# Designing a minibinder for a fungal SCP domain

How does a small protein hold on to a site that mixes a strand's backbone, greasy aromatic rings and charges of both signs? Any polar group it covers loses water and needs a new partner, while nonpolar side chains must fit without crowding. This is the problem posed by an SCP domain-containing protein from Sordariomycetes, whose sequence here may be one domain of the whole.

Target: MTPDQQKGLQVQNDGRKGKNLKPLEWDQKLCQEAQKWADHLAKDVGHMEHSKGDQRPNQGENLFWGWAQPGPYKDPYANAAHSWMNEASKYHGEKIGEGNFADFGHYTQCMWHSTTKVGMASATDKKGGVFVVGRYSPPGNWSGQKPY

Starting binder, 82 residues: RIERFRADLGGGQILEVELRVRDDRDRISLEVRSARVFRADDPANSVRLRMRDNEVVFRVDGRAFRLMVAVEGTSNSIILNL

A model of the two together, with the target as the first chain:
């Protein structure tokens, strides 16, 4: 792991510790699968798009895109993790499927009690923006359930 | 100065953010002047996003995005989550 990747993991695990959850383990297979999707977004798609379920069997997915002027966009893993975890202020104990999922759905995946592994990858697009893909196994955000 | 940024959102939809950027020696400050979504083939017909605390959640084609605009040192940044 690079220092930024370590911080991206630690941001999520600090939040998990605060709710008495086990830390996520960094998983190289999830990183490789995340890298395939990040490269696809940067080279082929050009915009944010979730992978389909058959493209990530038994995985959850968080997406982030960042761009800076002047560039480059620095610390993409730490910033993606912060952005996802900052949704904590909008989560008030809803079950998945209740409330506004767009407000907190990245946070609830990061905080999912039964998720044990995470992999993250990034790719720079033609405009100099950076896609970050987070893959989580087992997947979280099951309808009718809470992350903790 | 005024800086304009565009991002592709998919489905022929474009996000445009217009920023007023002030350089104050060893830092910058910024103000979001506008944030708009429009079809690439019909840019005059745009929807203005109502930013609050440099952030807004909006929907395009049933997909929910969170736009955030931030300053980091001498750099302004634009962040999207899906």
């Amino acid at each position: 792991m690079t220092p930024d990747q370590q911080k991206g993991l630690q941001v999520q695990n600090d939040g998990r510790k605060g709710k008495n959850l086990k830390p996520l383990e960094w998983d190289q297979k999830l990183c490789q699968e995340a890298q395939k999707w990040a490269d696809h977004l940067a080279k082929d798609v050009g915009h944010m798009e979730h992978s389909k379920g058959d493209q990530r069997p038994n995985q959850g997915e968080n997406l982030f895109w960042g761009w800076a002027q002047p560039g480059p966009y620095k610390d993409p893993y730490a910033n993606a993790a912060h952005s996802w975890m900052n949704e904590a202020s909008k989560y008030h104990g809803e079950k998945i499927g209740e409330g506004n999922f767009a407000d907190f759905g990245h946070y609830t995946q990061c905080m999912w009690h039964s998720t044990t592994k995470v992999g993250m990858a990034s790719a720079t697009d033609k405009k100099g923006g950076v896609f970050v893909v987070g893959r989580y196994s087992p997947p979280g955000n099951w309808s009718g359930q809470k992350p903790y | 100065r005024i800086e304009r940024f565009r991002a592709d959102l998919g489905g022929g939809q474009i996000l445009e953010v217009e920023l007023r950027v002030r350089d104050d020696r060893d830092r910058i400050s910024l103000e979001v002047r506008s944030a708009r979504v429009f079809r690439a083939d019909d840019p005059a017909n745009s929807v203005r996003l109502r930013m609050r605390d440099n952030e807004v959640v909006f929907r395009v084609d049933g997909r929910a995005f969170r736009l955030m605009v931030a300053v980091e040192g001498t750099s302004n940044s634009i962040i999207l989550n899906l």

None of these binders was made or tested, and all structures and binding effects are predictions.

The binder's sixth strand initially pairs with the target's backbone at Trp65, Trp67 and Gln69. Every edit is to the binder, and each design is built from and compared with the best design so far.

## 1. Ile78Ala/Leu80Phe

Binder Ile78 and Leu80 rest against target Trp67 and Trp65, respectively, and hydrogen-bond to their backbones. What happens when one shrinks and the other grows?

The design ranks lower. The binder slips along the target strand, with Ala78 now paired to Gln69 and Phe80 to Trp67. The original alignment probably fits better, though neither edit can be blamed alone.

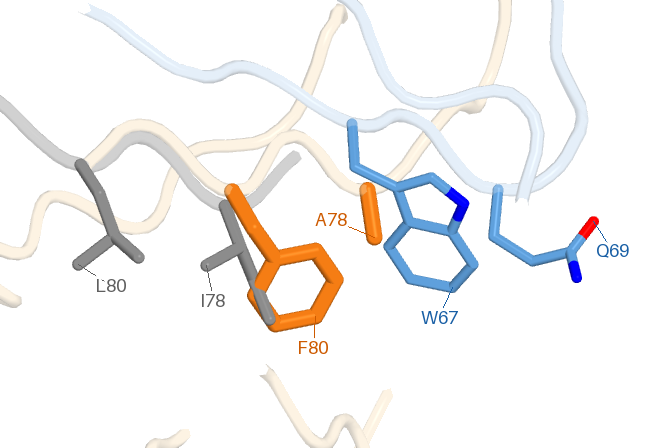
Ile78Ala/Leu80Phe near target Trp67 and Gln69, with the old binder laid onto the new pose, old side chains gray, new ones orange and target residues blue. Each close-up shows one of several predicted models, with close polar atoms joined by dashes; only those that persist from model to model count as bonds in the text.

## 2. Asn76Ile

Binder Asn76 bonds to target Gln69, backbone to backbone. Does the side chain matter here?

Isoleucine is predicted to strengthen binding, and the edit is kept. The backbone bond remains, and binder Ser77 loses touch with target Ala68. These contacts don't explain the gain, but isoleucine's preference for strands may steady the pairing.

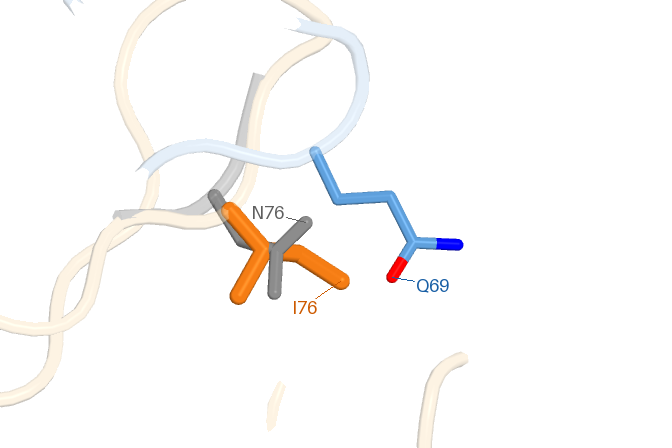
Asn76Ile beside target Gln69.

## 3. Leu82Tyr

The binder's last residue, Leu82, nestles against target Met48, Glu49 and His50, and its backbone bonds to His50 and His106. How would a ring fare?

It ranks far lower. Tyr82 keeps those contacts and adds target Leu63, while binder Asn81 loses its packing against His106 and Arg66 its bond to Ala102. Perhaps the larger side chain fits only by disturbing the surrounding interface.

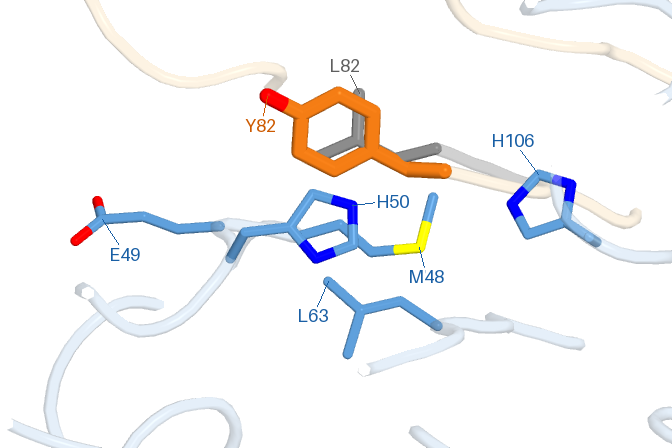
Leu82Tyr among target Met48, Glu49, His50, Leu63 and His106.

## 4. Arg66Leu

Binder Arg66 forms a salt bridge with target Glu87 and bonds to the backbones of Ala102 and Asp103, but also lies near the like charge of Lys90. What does a neutral replacement do?

Predicted binding weakens. Leu66 only grazes target Ser83. The lost polar bonds apparently outweigh any relief from repulsion.

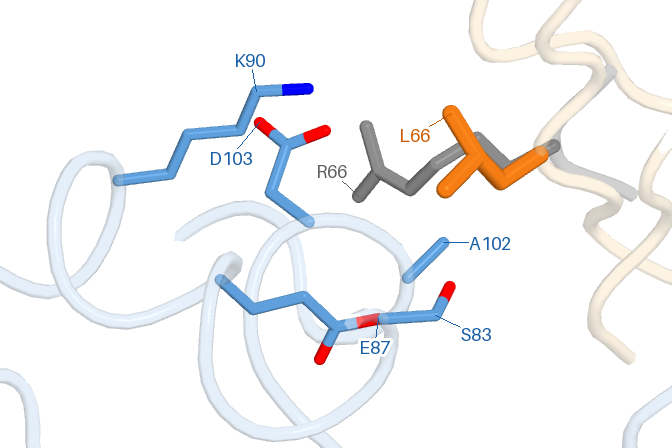
Arg66Leu with target Ser83, Glu87, Lys90, Ala102 and Asp103.

## 5. Ala7Leu/Thr74Asn

Binder Ala7, on the first strand, just brushes target Lys127, and Thr74, in a loop, brushes Pro70. Can changes at such light contacts matter?

This pair ranks higher and joins Asn76Ile in the best design so far. Leu7 takes over from binder Phe5 against target Trp65, while Asn74 stays at the fringe near Gln69 and Pro70. Covering the tryptophan with leucine is a plausible cause, although the edits are not tried separately.

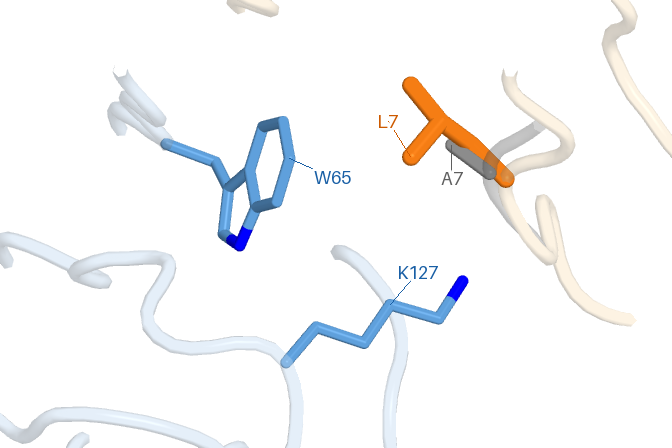
Ala7Leu with target Trp65 and Lys127.

## 6. Leu82Arg

Binder Leu82 now touches target Leu63 as well as Met48, Glu49 and His50. With a glutamate nearby, how does a positive charge do?

The ranking falls. Arg82 adds hydrogen bonds to His50 and the Leu63 backbone, but no longer packs against Glu49 or Leu63 and forms no salt bridge. Together with the tyrosine result, this suggests a niche suited to a compact, nonpolar side chain.

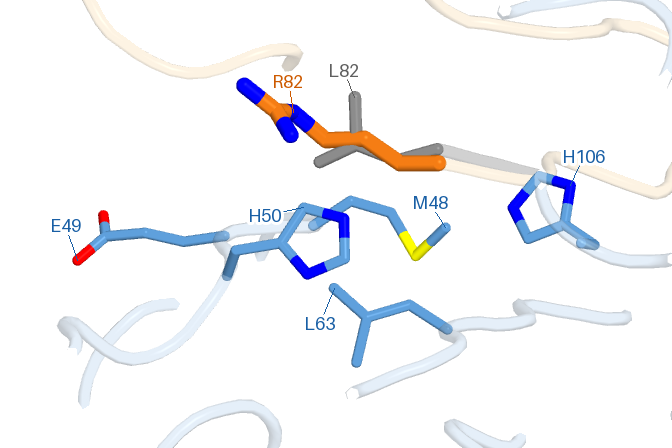
Leu82Arg among target Met48, Glu49, His50, Leu63 and His106.

## 7. Arg66Ala

Binder Arg66 lies along target Glu87, pairing with its charge and bonding to the Ala102 and Asp103 backbones. What if only a methyl group remains?

Alanine is predicted to weaken binding. It makes no lasting contact with the target. Since large and small nonpolar replacements both lose ground, the likely cause is the missing charged, hydrogen-bonding tip.

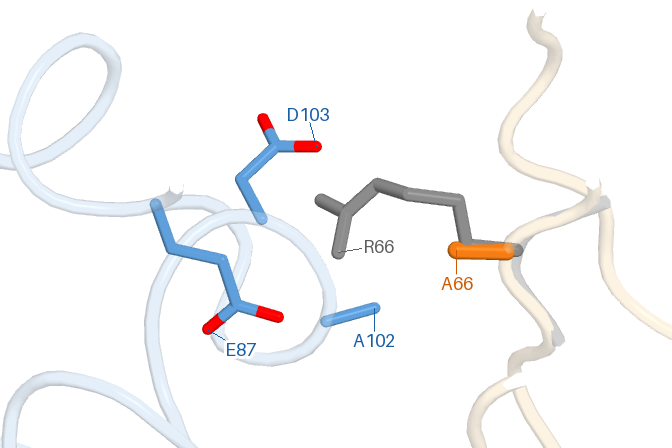
Arg66Ala near target Glu87, Ala102 and Asp103.

## 8. Ala64Ser

Binder Ala64, on the fifth strand, skims target Ala102. Does adding a hydroxyl make a difference?

The ranking is about the same, and alanine stays. Ser64 skims the same residue without finding a hydrogen-bond partner on the target, so this spot seems to tolerate either small side chain.

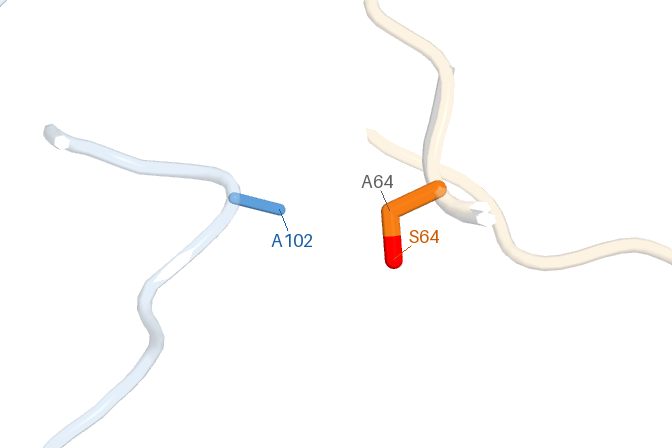
Ala64Ser beside target Ala102.

## 9. Glu55Tyr/Val57Tyr

On the binder's fourth strand, Glu55 has slight contact with target Lys90, and Val57 with Ala102 and Asp103. What do two tyrosines bring?

Together they rank lower. Tyr57 settles against Ala102, but Tyr55 finds no steady partner. Removing a negative charge near Lys90 may cost something, or the rings may be too bulky.

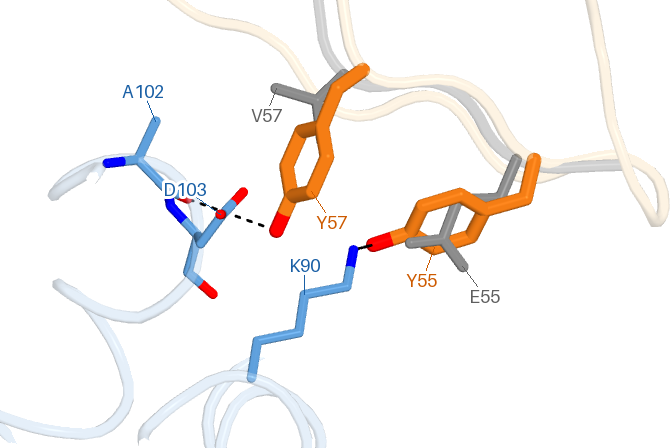
Glu55Tyr/Val57Tyr near target Lys90, Ala102 and Asp103.

## 10. Leu7Val/Leu9Phe

Binder Leu7 leans on target Trp65, while Leu9 grazes His47 and Met48. How does moving bulk from one to the other play out?

Predicted binding weakens sharply. Val7 still meets Trp65, Phe9 still only grazes its partners, and binder Asp8 comes away from His47. These modest changes don't account for so large a drop.

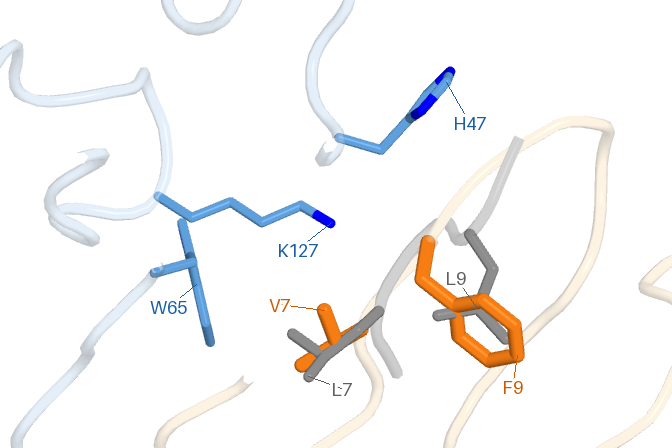
Leu7Val/Leu9Phe with target His47, Trp65 and Lys127.

## 11. Leu7Tyr/Arg66Ser

Binder Leu7 covers target Trp65, and Arg66 bonds to Glu87, Ala102 and Asp103. What follows when both carry hydroxyls instead?

The result ranks lower. Tyr7 keeps the Trp65 contact and bonds to the target's Met48 backbone, but Ser66 loses hold of the target. Given the other replacements of Arg66, its loss could suffice to explain this, leaving tyrosine's own effect unknown.

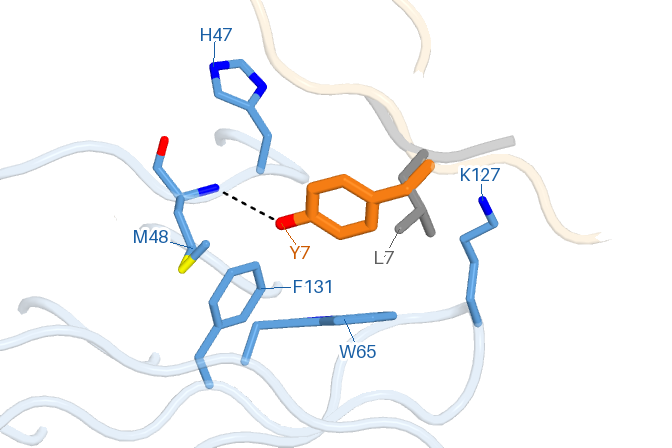
Leu7Tyr with target His47, Met48, Trp65, Lys127 and Phe131.

## 12. Glu72Tyr/Leu80Phe

Binder Glu72 lightly touches target Tyr73, and Leu80 meets Trp65 through both side chain and backbone. How do rings fare beside these aromatic partners?

This design ranks far lower. Tyr72 makes no lasting contact, Phe80 keeps leucine's contacts, and binder Asp8 leaves target His47. Both designs containing Phe80 lose ground, which hints at crowding, but each includes another edit.

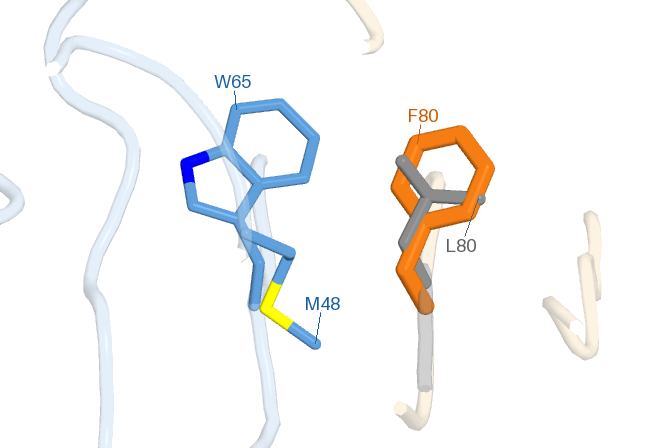
Leu80Phe beside target Met48 and Trp65.

## 13. Gly10Lys

Binder Gly10 makes a glancing contact with target His47. What does a long, charged side chain change?

It lowers the ranking. Lys10 lies against His47, while binder Asp8 trades that histidine for a salt bridge with target Lys127. The exchange may be unfavorable, or the binder's fold may need glycine's flexibility here.

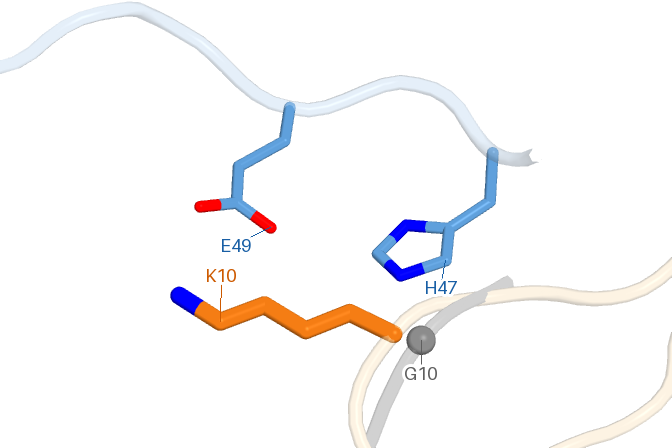
Gly10Lys near target His47 and Glu49.

## 14. Glu3Gln/Phe65Trp

Binder Glu3 and Phe65 only brush target Gln69 and Met48, respectively. How do an amide and a larger ring compare?

They are predicted to weaken binding. Yet Gln3 hydrogen-bonds to Gln69, and the binder's new tryptophan presses against Met48. The contacts offer no explanation, a reminder that more contact need not mean a better design.

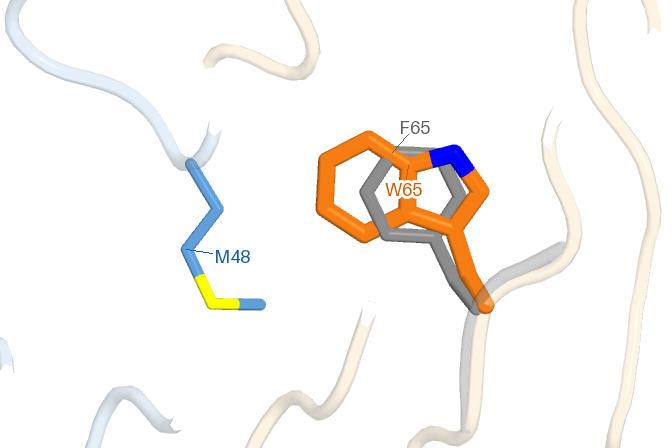
Phe65Trp beside target Met48.

## 15. Glu72Arg

Binder Glu72 sits at the edge of target Tyr73. What does reversing its charge do?

The ranking hardly moves, and glutamate stays. Arg72 lies against Tyr73 and bonds to the backbone of target Lys74. At this peripheral spot, the new contacts may merely repay the cost of ordering a flexible side chain.

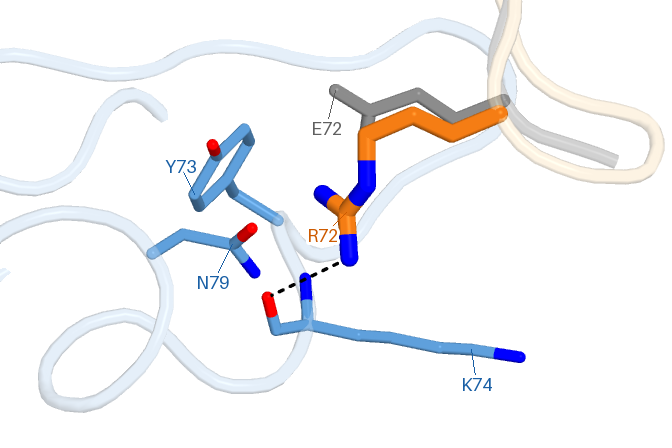
Glu72Arg with target Tyr73, Lys74 and Asn79.

## 16. Asn74Asp/Ile79Gln

Binder Asn74 skims target Gln69 and Pro70, while Ile79 rests against Phe64 and Tyr73. How does the interface respond to more polar replacements?

Predicted binding is essentially unchanged, and neither edit is kept. Asp74 remains at the fringe, and Gln79 retains both aromatic contacts while hydrogen-bonding to Tyr73. That bond may offset the cost of covering an amide.

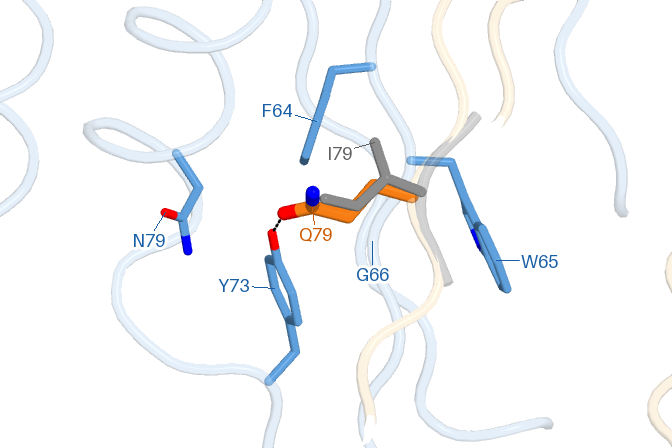
Ile79Gln with target Phe64, Trp65, Gly66, Tyr73 and Asn79.

## What this target wants

The best overall is design 5, carrying Ala7Leu/Thr74Asn/Asn76Ile. It ranks far higher than the start, and its interface is predicted with confidence.

Final binder: RIERFRLDLGGGQILEVELRVRDDRDRISLEVRSARVFRADDPANSVRLRMRDNEVVFRVDGRAFRLMVAVEGNSISIILNL

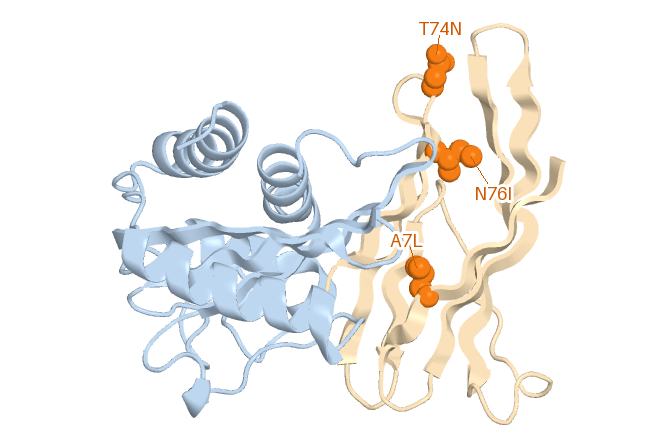
The final complex, with the target pale blue, the binder pale orange and the side chains that differ from the start as orange spheres.

The predictions favor a binder strand whose residues 76, 78 and 80 pair with the backbones of target Gln69, Trp67 and Trp65. Isoleucine is preferred to asparagine at binder position 76. Nonpolar side chains cover the target's rings: Phe5 and Ile78 on Trp67, Leu7 and Leu80 on Trp65, and Ile79 on Phe64 and Tyr73, where glutamine may also serve.

They also favor arginine at binder position 66, reaching target Glu87 and the Ala102 and Asp103 backbones, and leucine at 82, beside Met48 and His50. Serine at binder position 64 and arginine at 72 appear neutral.

The changes to avoid, by these predictions, are replacing Arg66 with an uncharged residue, putting tyrosine or arginine at 82, and putting lysine at 10. Shifts in strand alignment and added aromatic bulk also deserve caution, though that evidence comes mostly from paired edits.